Interviewer: A glutamine on a helix, beside a patch of leucines, marks our site on the antibiotic biosynthesis monooxygenase of Deinococcus psychrotolerans.

The target sequence is: MMSTSVFIRHVTQPGERETVHSIWERHMAPNITTNGDHEAYFYCFDDNNQDVIVVYQQYTNAESAASFLQTPAYLAYLQEVEPYLMGPAEVTAASPIWVKKTS

The starting design, an 84-residue minibinder, is: SKEKLEELLSIGNFLISQLKNKDKLSSEEIKDYIKIARNLKEEYKKEYEKTGSKIYDTLAQVVEFMLGIFEKALEKKEEEEKQQ

Predicted structure:
């Protein structure tokens, strides 16, 4: 079973990046914290574009990634964040083919 | 509508349940699920066009991801069947 990487990119409405972050924190952070299939999760602000969020996620397998992205919590997040986004999320699934060993 | 989203999500959850057992599926079953996934993706695209709601486009991308998993599983299964 190989880990699966998922990259998500959001472009927010001008000035709404913190709003989207706050909505994400209410819906997503608790569910990610308790999800044993999340191996890593980095929620990042783009340093060069104040309206861009980039997220790296790593799951134990591809099926778990697909499952999480259809959960009621994820859908509730998407519904609430909708007016603060410029366009649809950009979702890229990928296979990590080389990973730096840390400790 | 909410009813339409729930209908499409139900199909997606069915596909996820089959993906969790993909090693036990026949090549013919995988082909059937690929057809279902392609139709689901098109249904999400139609709902995005109709409503403008970004959630449908995101869900179409999730279905595209599931479709890729099934297609890889089919290639593996067909390779195994040729060696028998």
């Amino acid at each position: 079973m190989m880990s699966t990487s998922v990259f998500i990119r959001h472009v927010t409405q001008p000035g709404e990046r913190e709003t989207v972050h706050s909505i994400w924190e209410r819906h997503m952070a608790p569910n990610i914290t308790t999800n044993g299939d999340h191996e890593a999760y980095f929620y990042c602000f783009d340093d060069n574009n104040q309206d861009v969020i980039v997220v790296y996620q790593q799951y134990t397998n591809a099926e778990s990634a697909a499952s999480f992205l259809q959960t009621p919590a994820y859908l509730a997040y998407l519904q609430e964040v909708e007016p603060y986004l410029m366009g649809p999320a950009e979702v890229t699934a990928a296979s990590p083919i080389w990973v730096k060993k840390t400790s | 509508s909410k009813e339409k989203l729930e209908e499409l999500l139900s199909i997606g959850n069915f596909l996820i349940s089959q993906l969790k057992n993909k090693d036990k599926l026949s090549s013919e079953e995988i082909k059937d699920y690929i057809k279902i996934a392609r139709n689901l993706k098109e249904e999400y695209k139609k709902e995005y066009e109709k409503t403008g709601s970004k959630i449908y486009d995101t869900l179409a991308q999730v279905v595209e991801f599931m479709l890729g998993i099934f297609e890889k599983a089919l290639e593996k299964k067909e390779e195994e069947e040729k060696q028998q």

How do they meet?

Designer: The binder's first helix lies along target Glu63, Ser67, Gln70 and Leu75. Its third helix covers the leucines and reaches the target's Pro88 loop and Val91 strand. Every structure and outcome here is computed, and none is measured in an assay.

Interviewer: Binder Leu9 rests against target Leu75. How does the Leu9Asn variant bind compared with the start?

Designer: It is predicted to bind more tightly, and becomes the working design. Asn9 still touches Leu75. Binder Leu5 now reaches target Gln79, and binder Thr58 hydrogen-bonds to the target's Ala89 backbone, though binder Asn13 loses its bond to target Gln70. The gain may come from the helices settling differently.

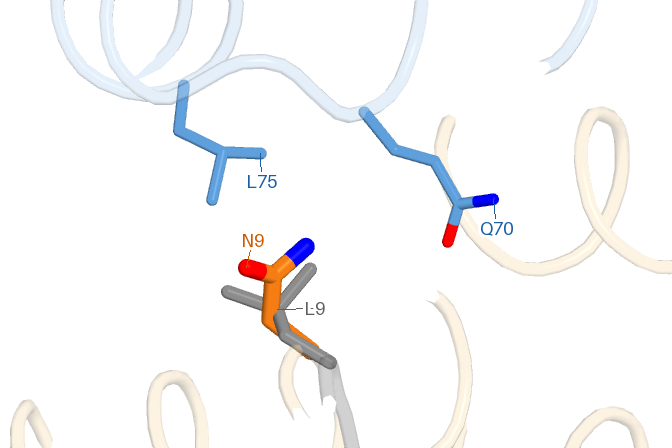
Leu9Asn near target Gln70 and Leu75, with the old side chain gray, the new one orange and target residues blue. Here and below, any dashes link polar atoms that lie close in one sampled model; the discussion ignores those that don't recur across predictions.

Interviewer: Binder Ile16 touches target Ala66 and Ser67. What does Ile16His do to engagement?

Designer: It is predicted to weaken it, so Ile16 stays. Histidine hydrogen-bonds to target Ser67 and touches Gln70, but binder Leu59 leaves target Leu75. A polar ring probably fits here less well than a compact hydrocarbon.

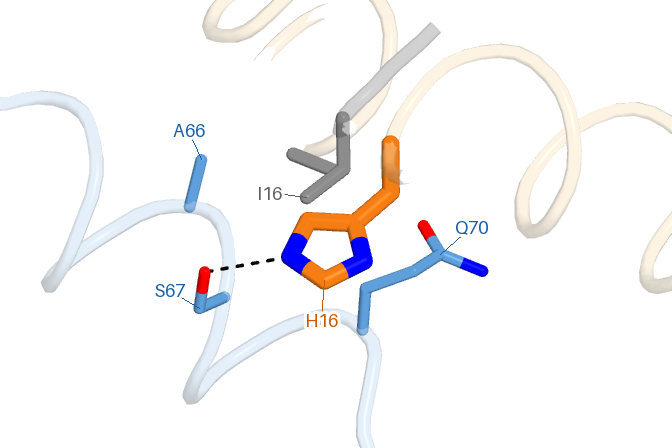
Ile16His with target Ala66, Ser67 and Gln70.

Interviewer: Binder Leu59 sits against target Leu75. Is Leu59Trp expected to enhance or reduce affinity?

Designer: It is expected to reduce it greatly, so we keep leucine. Tryptophan spans target Leu69, Gln70 and Leu75, but binder Leu5 and Asn9 lose contacts and Thr58 loses its backbone bond. The bulky ring may prop the surfaces apart.

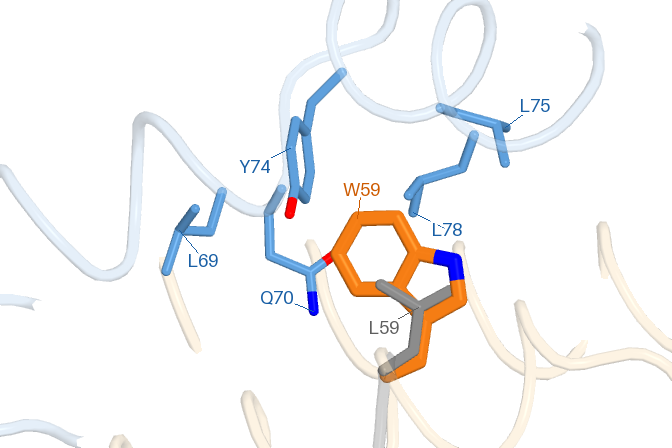
Leu59Trp with target Leu69, Gln70 and Leu75.

Interviewer: Binder Val62 contacts target Leu69 and Gln70. Would ordering Val62Leu give me a better binder?

Designer: Yes, by prediction, and it joins the working design. Leucine touches target Leu69, Tyr74 and Val91, its extra length apparently filling a hydrophobic space between helix and strand. Binder Asn9 and Asn13 also gain hydrogen bonds to target Gln70.

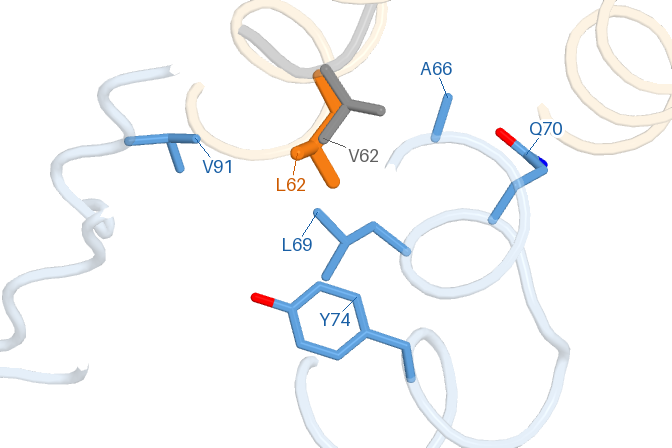
Val62Leu with target Leu69, Tyr74 and Val91.

Interviewer: Binder Lys2 has no steady contact, Ile16 now touches target Ala66, Ser67 and Gln70, and binder Met66 grazes Ala66 and Gln70. With Lys2Gln, Ile16Val and Met66Tyr together, does binding drop?

Designer: No, predicted binding climbs, and all three carry forward. Gln2 hydrogen-bonds to target Gln79, Val16 keeps isoleucine's contacts, and Tyr66 lies against target Ala66 and Gln70, hydrogen-bonding to the latter. The new bonds plausibly help, but no mutation can take the credit alone.

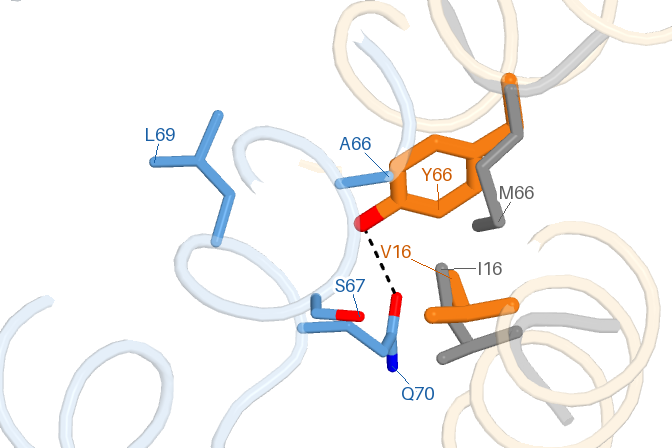
Ile16Val and Met66Tyr with target Ala66, Ser67 and Gln70.

Interviewer: Binder Thr58 touches target Leu78 and bonds to the Ala89 backbone. How does Thr58Tyr compare with the working design?

Designer: It is modelled as binding more weakly, and is set aside. Tyrosine bonds to the target's Leu69 backbone and touches Tyr74, Leu78 and Val91, but the Ala89 bond disappears, as does one from binder Asn9 to target Gln70. A small hydroxyl side chain seems the better fit.

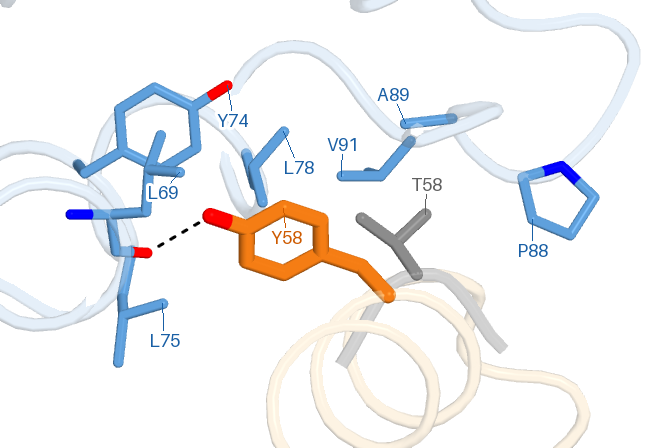
Thr58Tyr with target Leu69, Tyr74, Leu78 and Ala89.

Interviewer: Binder Asp57 leans on target Pro88. What follows from Asp57Val?

Designer: No real change in predicted engagement, so Asp57 stays. Valine also touches Pro88, and although some nearby contacts go, the charge appears dispensable.

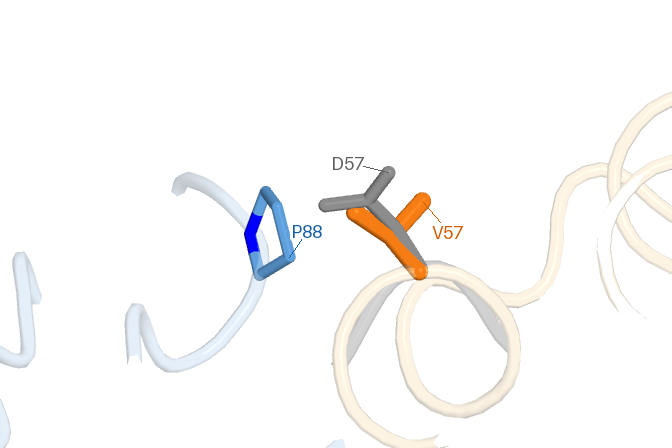
Asp57Val with target Pro88.

Interviewer: Binder Leu5 touches target Leu75 and Gln79, binder Val16 meets target Ala66, Ser67 and Gln70, and binder Ile55 meets target Leu78, Gln79 and Glu82. Are Leu5Phe, Val16Phe and Ile55Glu together enhancing or reducing?

Designer: They are expected to reduce affinity sharply, and are dropped. The variant has no reliable placement on the target, so contacts cannot explain it or single out a mutation.

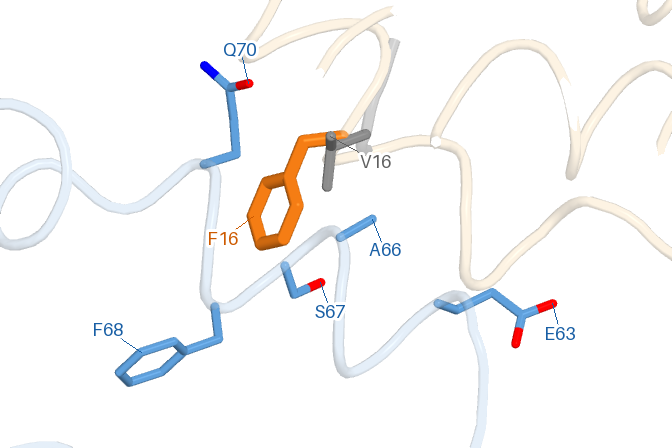
Val16Phe laid onto the earlier design's pose, with target Ala66, Ser67 and Gln70.

Interviewer: With binder Val16 still on those residues, would ordering Val16Leu improve things?

Designer: No, it is predicted to be a worse binder, so valine remains. Leucine reaches the same residues, but binder Phe65 shifts from target Thr4 and Ala62 toward Val6. This spot may prefer branching close to the backbone, as in valine and isoleucine.

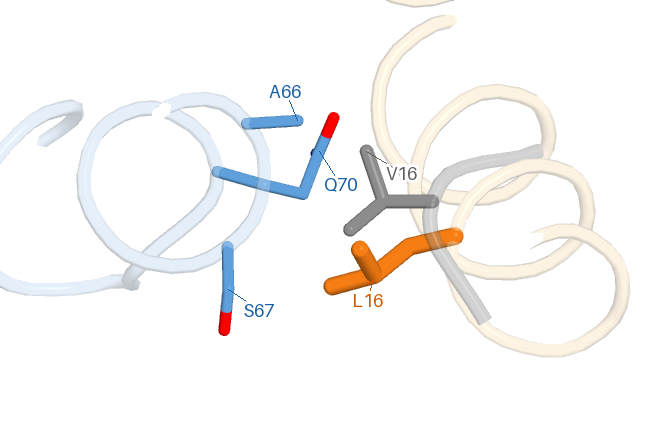
Val16Leu with target Ala66, Ser67 and Gln70.

Interviewer: Binder Phe65 covers target Thr4, Ala62, Ala65, Ala66 and Ala93. Does binding drop with Phe65Met?

Designer: No, computed binding holds about steady, and Phe65 stays. Methionine touches target Ala66, Leu69 and Ala93, suggesting this alanine-rich surface accepts a flexible hydrophobic chain as readily as a ring.

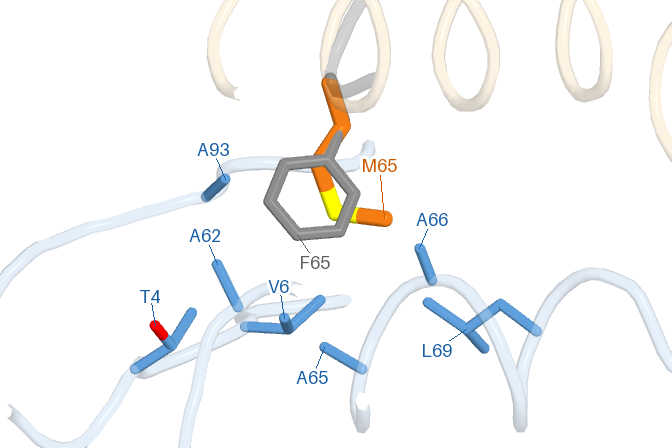
Phe65Met with target Ala62, Ala66, Leu69 and Ala93.

Interviewer: Binder Gln2 bonds to target Gln79, binder Leu19 brushes target Glu63 and Ala66, and binder Lys22 forms a salt bridge with Glu63. How does a variant with Gln2Leu, Leu19Ala and Lys22Val bind?

Designer: Far more weakly in the prediction, so none is kept. Leu2 only skims Gln79, and Ala19 and Val22 hardly reach Glu63. Losing polar anchors at both ends of the helix is a likely cause, though the mutations cannot be separated.

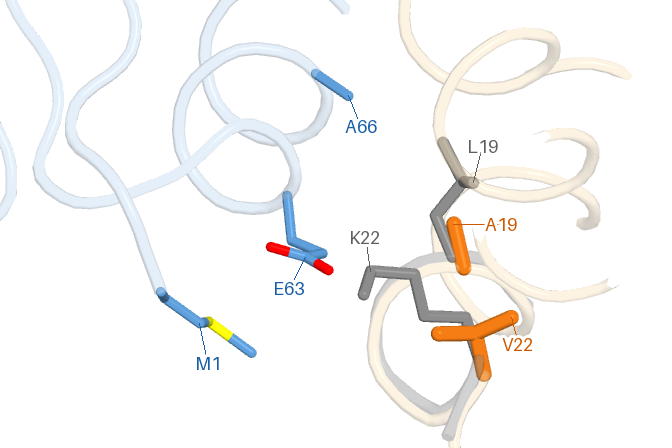
Lys22Val and Leu19Ala with target Glu63 and Ala66.

Interviewer: Binder Ile55 lies against target Leu78 and Gln79, its backbone bonded to Glu82. What does Ile55Glu do alone?

Designer: Engagement is expected to weaken, so isoleucine stays. Glutamate keeps the backbone bond and Gln79, but leaves Leu78 and puts a negative charge near Glu82. Repulsion and lost hydrophobic contact probably both matter.

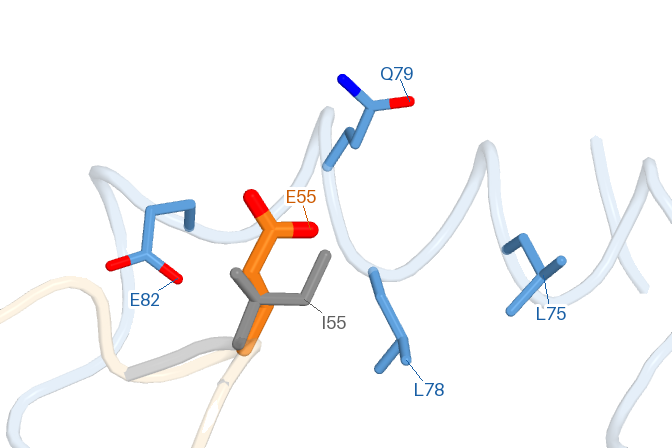
Ile55Glu with target Leu78, Gln79 and Glu82.

Interviewer: Binder Lys54 runs along target Glu82, Leu85, Gly87 and Pro88, bonding to the backbones of Glu82 and Leu85. Is Lys54Leu enhancing or reducing?

Designer: It is expected to be neither, and Lys54 remains. Leucine loses those bonds but touches the same residues and keeps its own backbone's bond to Glu82. Lysine's hydrocarbon stem may matter more than its charge.

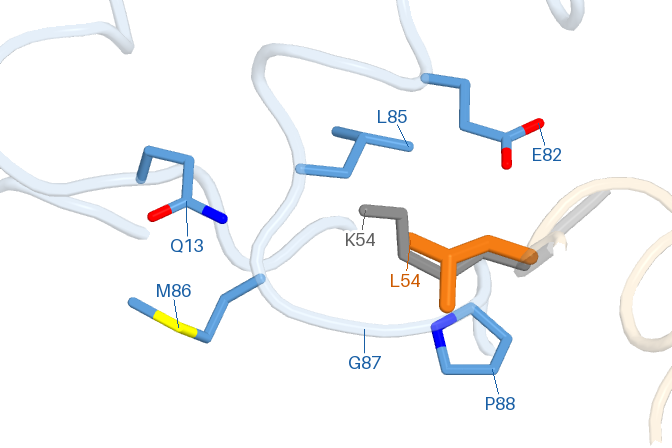
Lys54Leu with target Glu82, Leu85, Gly87 and Pro88.

Interviewer: Binder Asn9 bonds to target Gln70 and, like binder Leu59, touches target Leu75, while binder Leu19 grazes target Glu63 and Ala66. Would ordering Asn9Gln, Leu19Val and Leu59Phe together give a better binder?

Designer: No, a worse one by prediction, so the working design stands. Val19 touches Glu63 and Phe59 adds target Leu78, but Gln9 lacks the Gln70 bond, and binder Leu62 leaves target Tyr74 and Val91. Bulk at 59 may again interfere, though this variant doesn't isolate it.

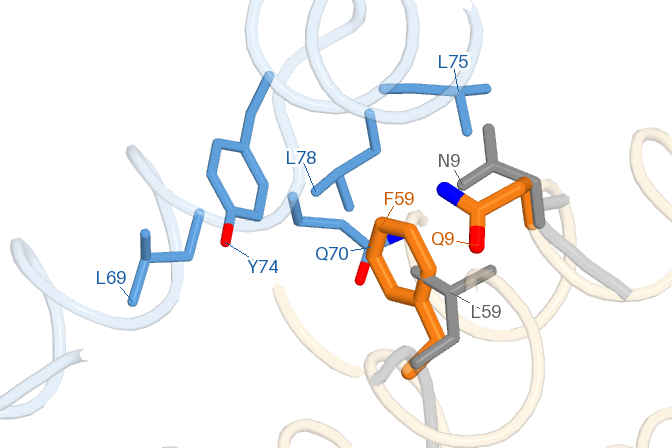
Leu59Phe and Asn9Gln with target Gln70, Leu75 and Leu78.

Interviewer: Binder Gln61 hydrogen-bonds to the target backbone at Ala89 and Val91. Does binding drop with Gln61Phe?

Designer: Yes, predicted binding drops, so glutamine stays. The ring touches Val91 but cannot make those bonds, and binder Thr58 loses Ala89 too. This stretch of backbone apparently needs a polar partner.

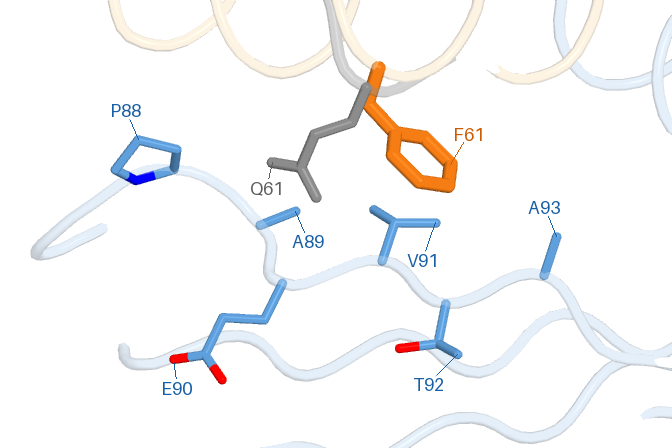
Gln61Phe with target Ala89, Glu90 and Val91.

Interviewer: Binder Lys20 just brushes target Ser67. How does Lys20Val compare?

Designer: It is modelled as binding much as the working design does, and isn't adopted. Valine only grazes target Glu63 and Ser67, so the position is probably peripheral.

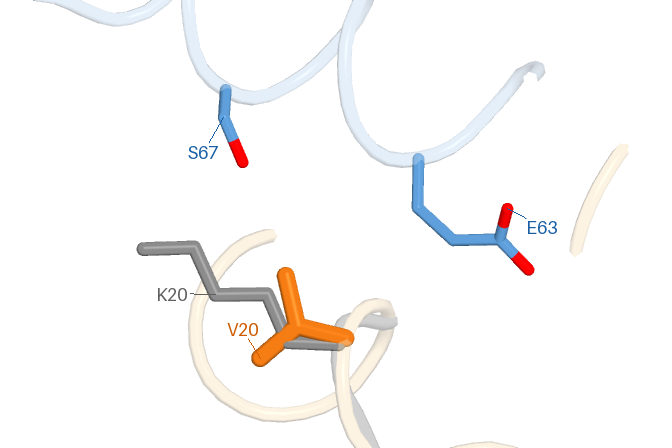
Lys20Val with target Glu63 and Ser67.

Interviewer: Binder Asn9 meets target Gln70 and Leu75, binder Gly12 scarcely reaches Gln70, and binder Lys54 lines the Pro88 loop. What follows from Asn9Lys, Gly12Gln and Lys54Arg?

Designer: Much weaker predicted engagement, so all are left out. No dependable bound arrangement emerges. Crowding around Gln70 is conceivable, but there are no contacts to show it.

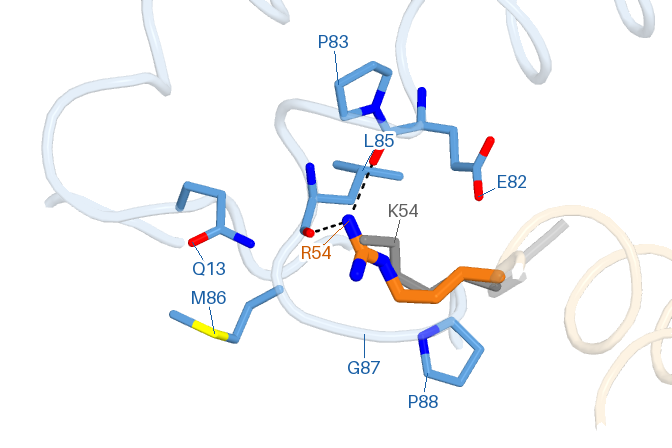
Lys54Arg with target Glu82, Leu85 and Pro88.

Interviewer: Which design comes out best overall?

Designer: The one carrying Lys2Gln, Leu9Asn, Ile16Val, Val62Leu and Met66Tyr. It is predicted to bind far better than the start, with a confidently modelled interface.

Its sequence is: SQEKLEELNSIGNFLVSQLKNKDKLSSEEIKDYIKIARNLKEEYKKEYEKTGSKIYDTLAQLVEFYLGIFEKALEKKEEEEKQQ

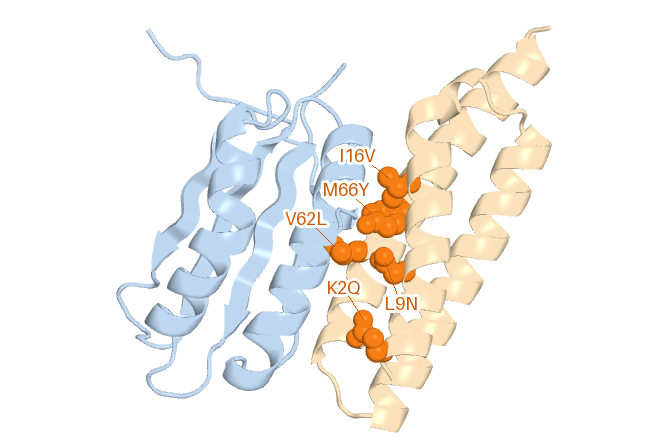
The final complex, with the target pale blue, the binder pale orange and side chains that differ from the start as orange spheres.

Interviewer: What does this target want from a binder?

Designer: The predictions favor medium-sized aliphatic side chains, binder Ile55, Leu59 and Leu62, over target Leu69, Tyr74, Leu75, Leu78 and Val91, with phenylalanine or methionine at binder position 65 and a compact valine at 16.

Around that core they favor polar partners: binder Thr58 and Gln61 for the target backbone at Ala89 and Val91, and binder Asn9, Asn13 and Tyr66 for target Gln70. Binder Gln2 and Lys22 pair with target Gln79 and Glu63, though their support, like Tyr66's, comes only from combined mutations. Binder positions 20, 54 and 57 each tolerate a hydrophobic replacement.

The predictions argue against large rings at binder positions 58, 59 and 61, histidine or leucine at 16, and a negative charge at 55, beside target Glu82.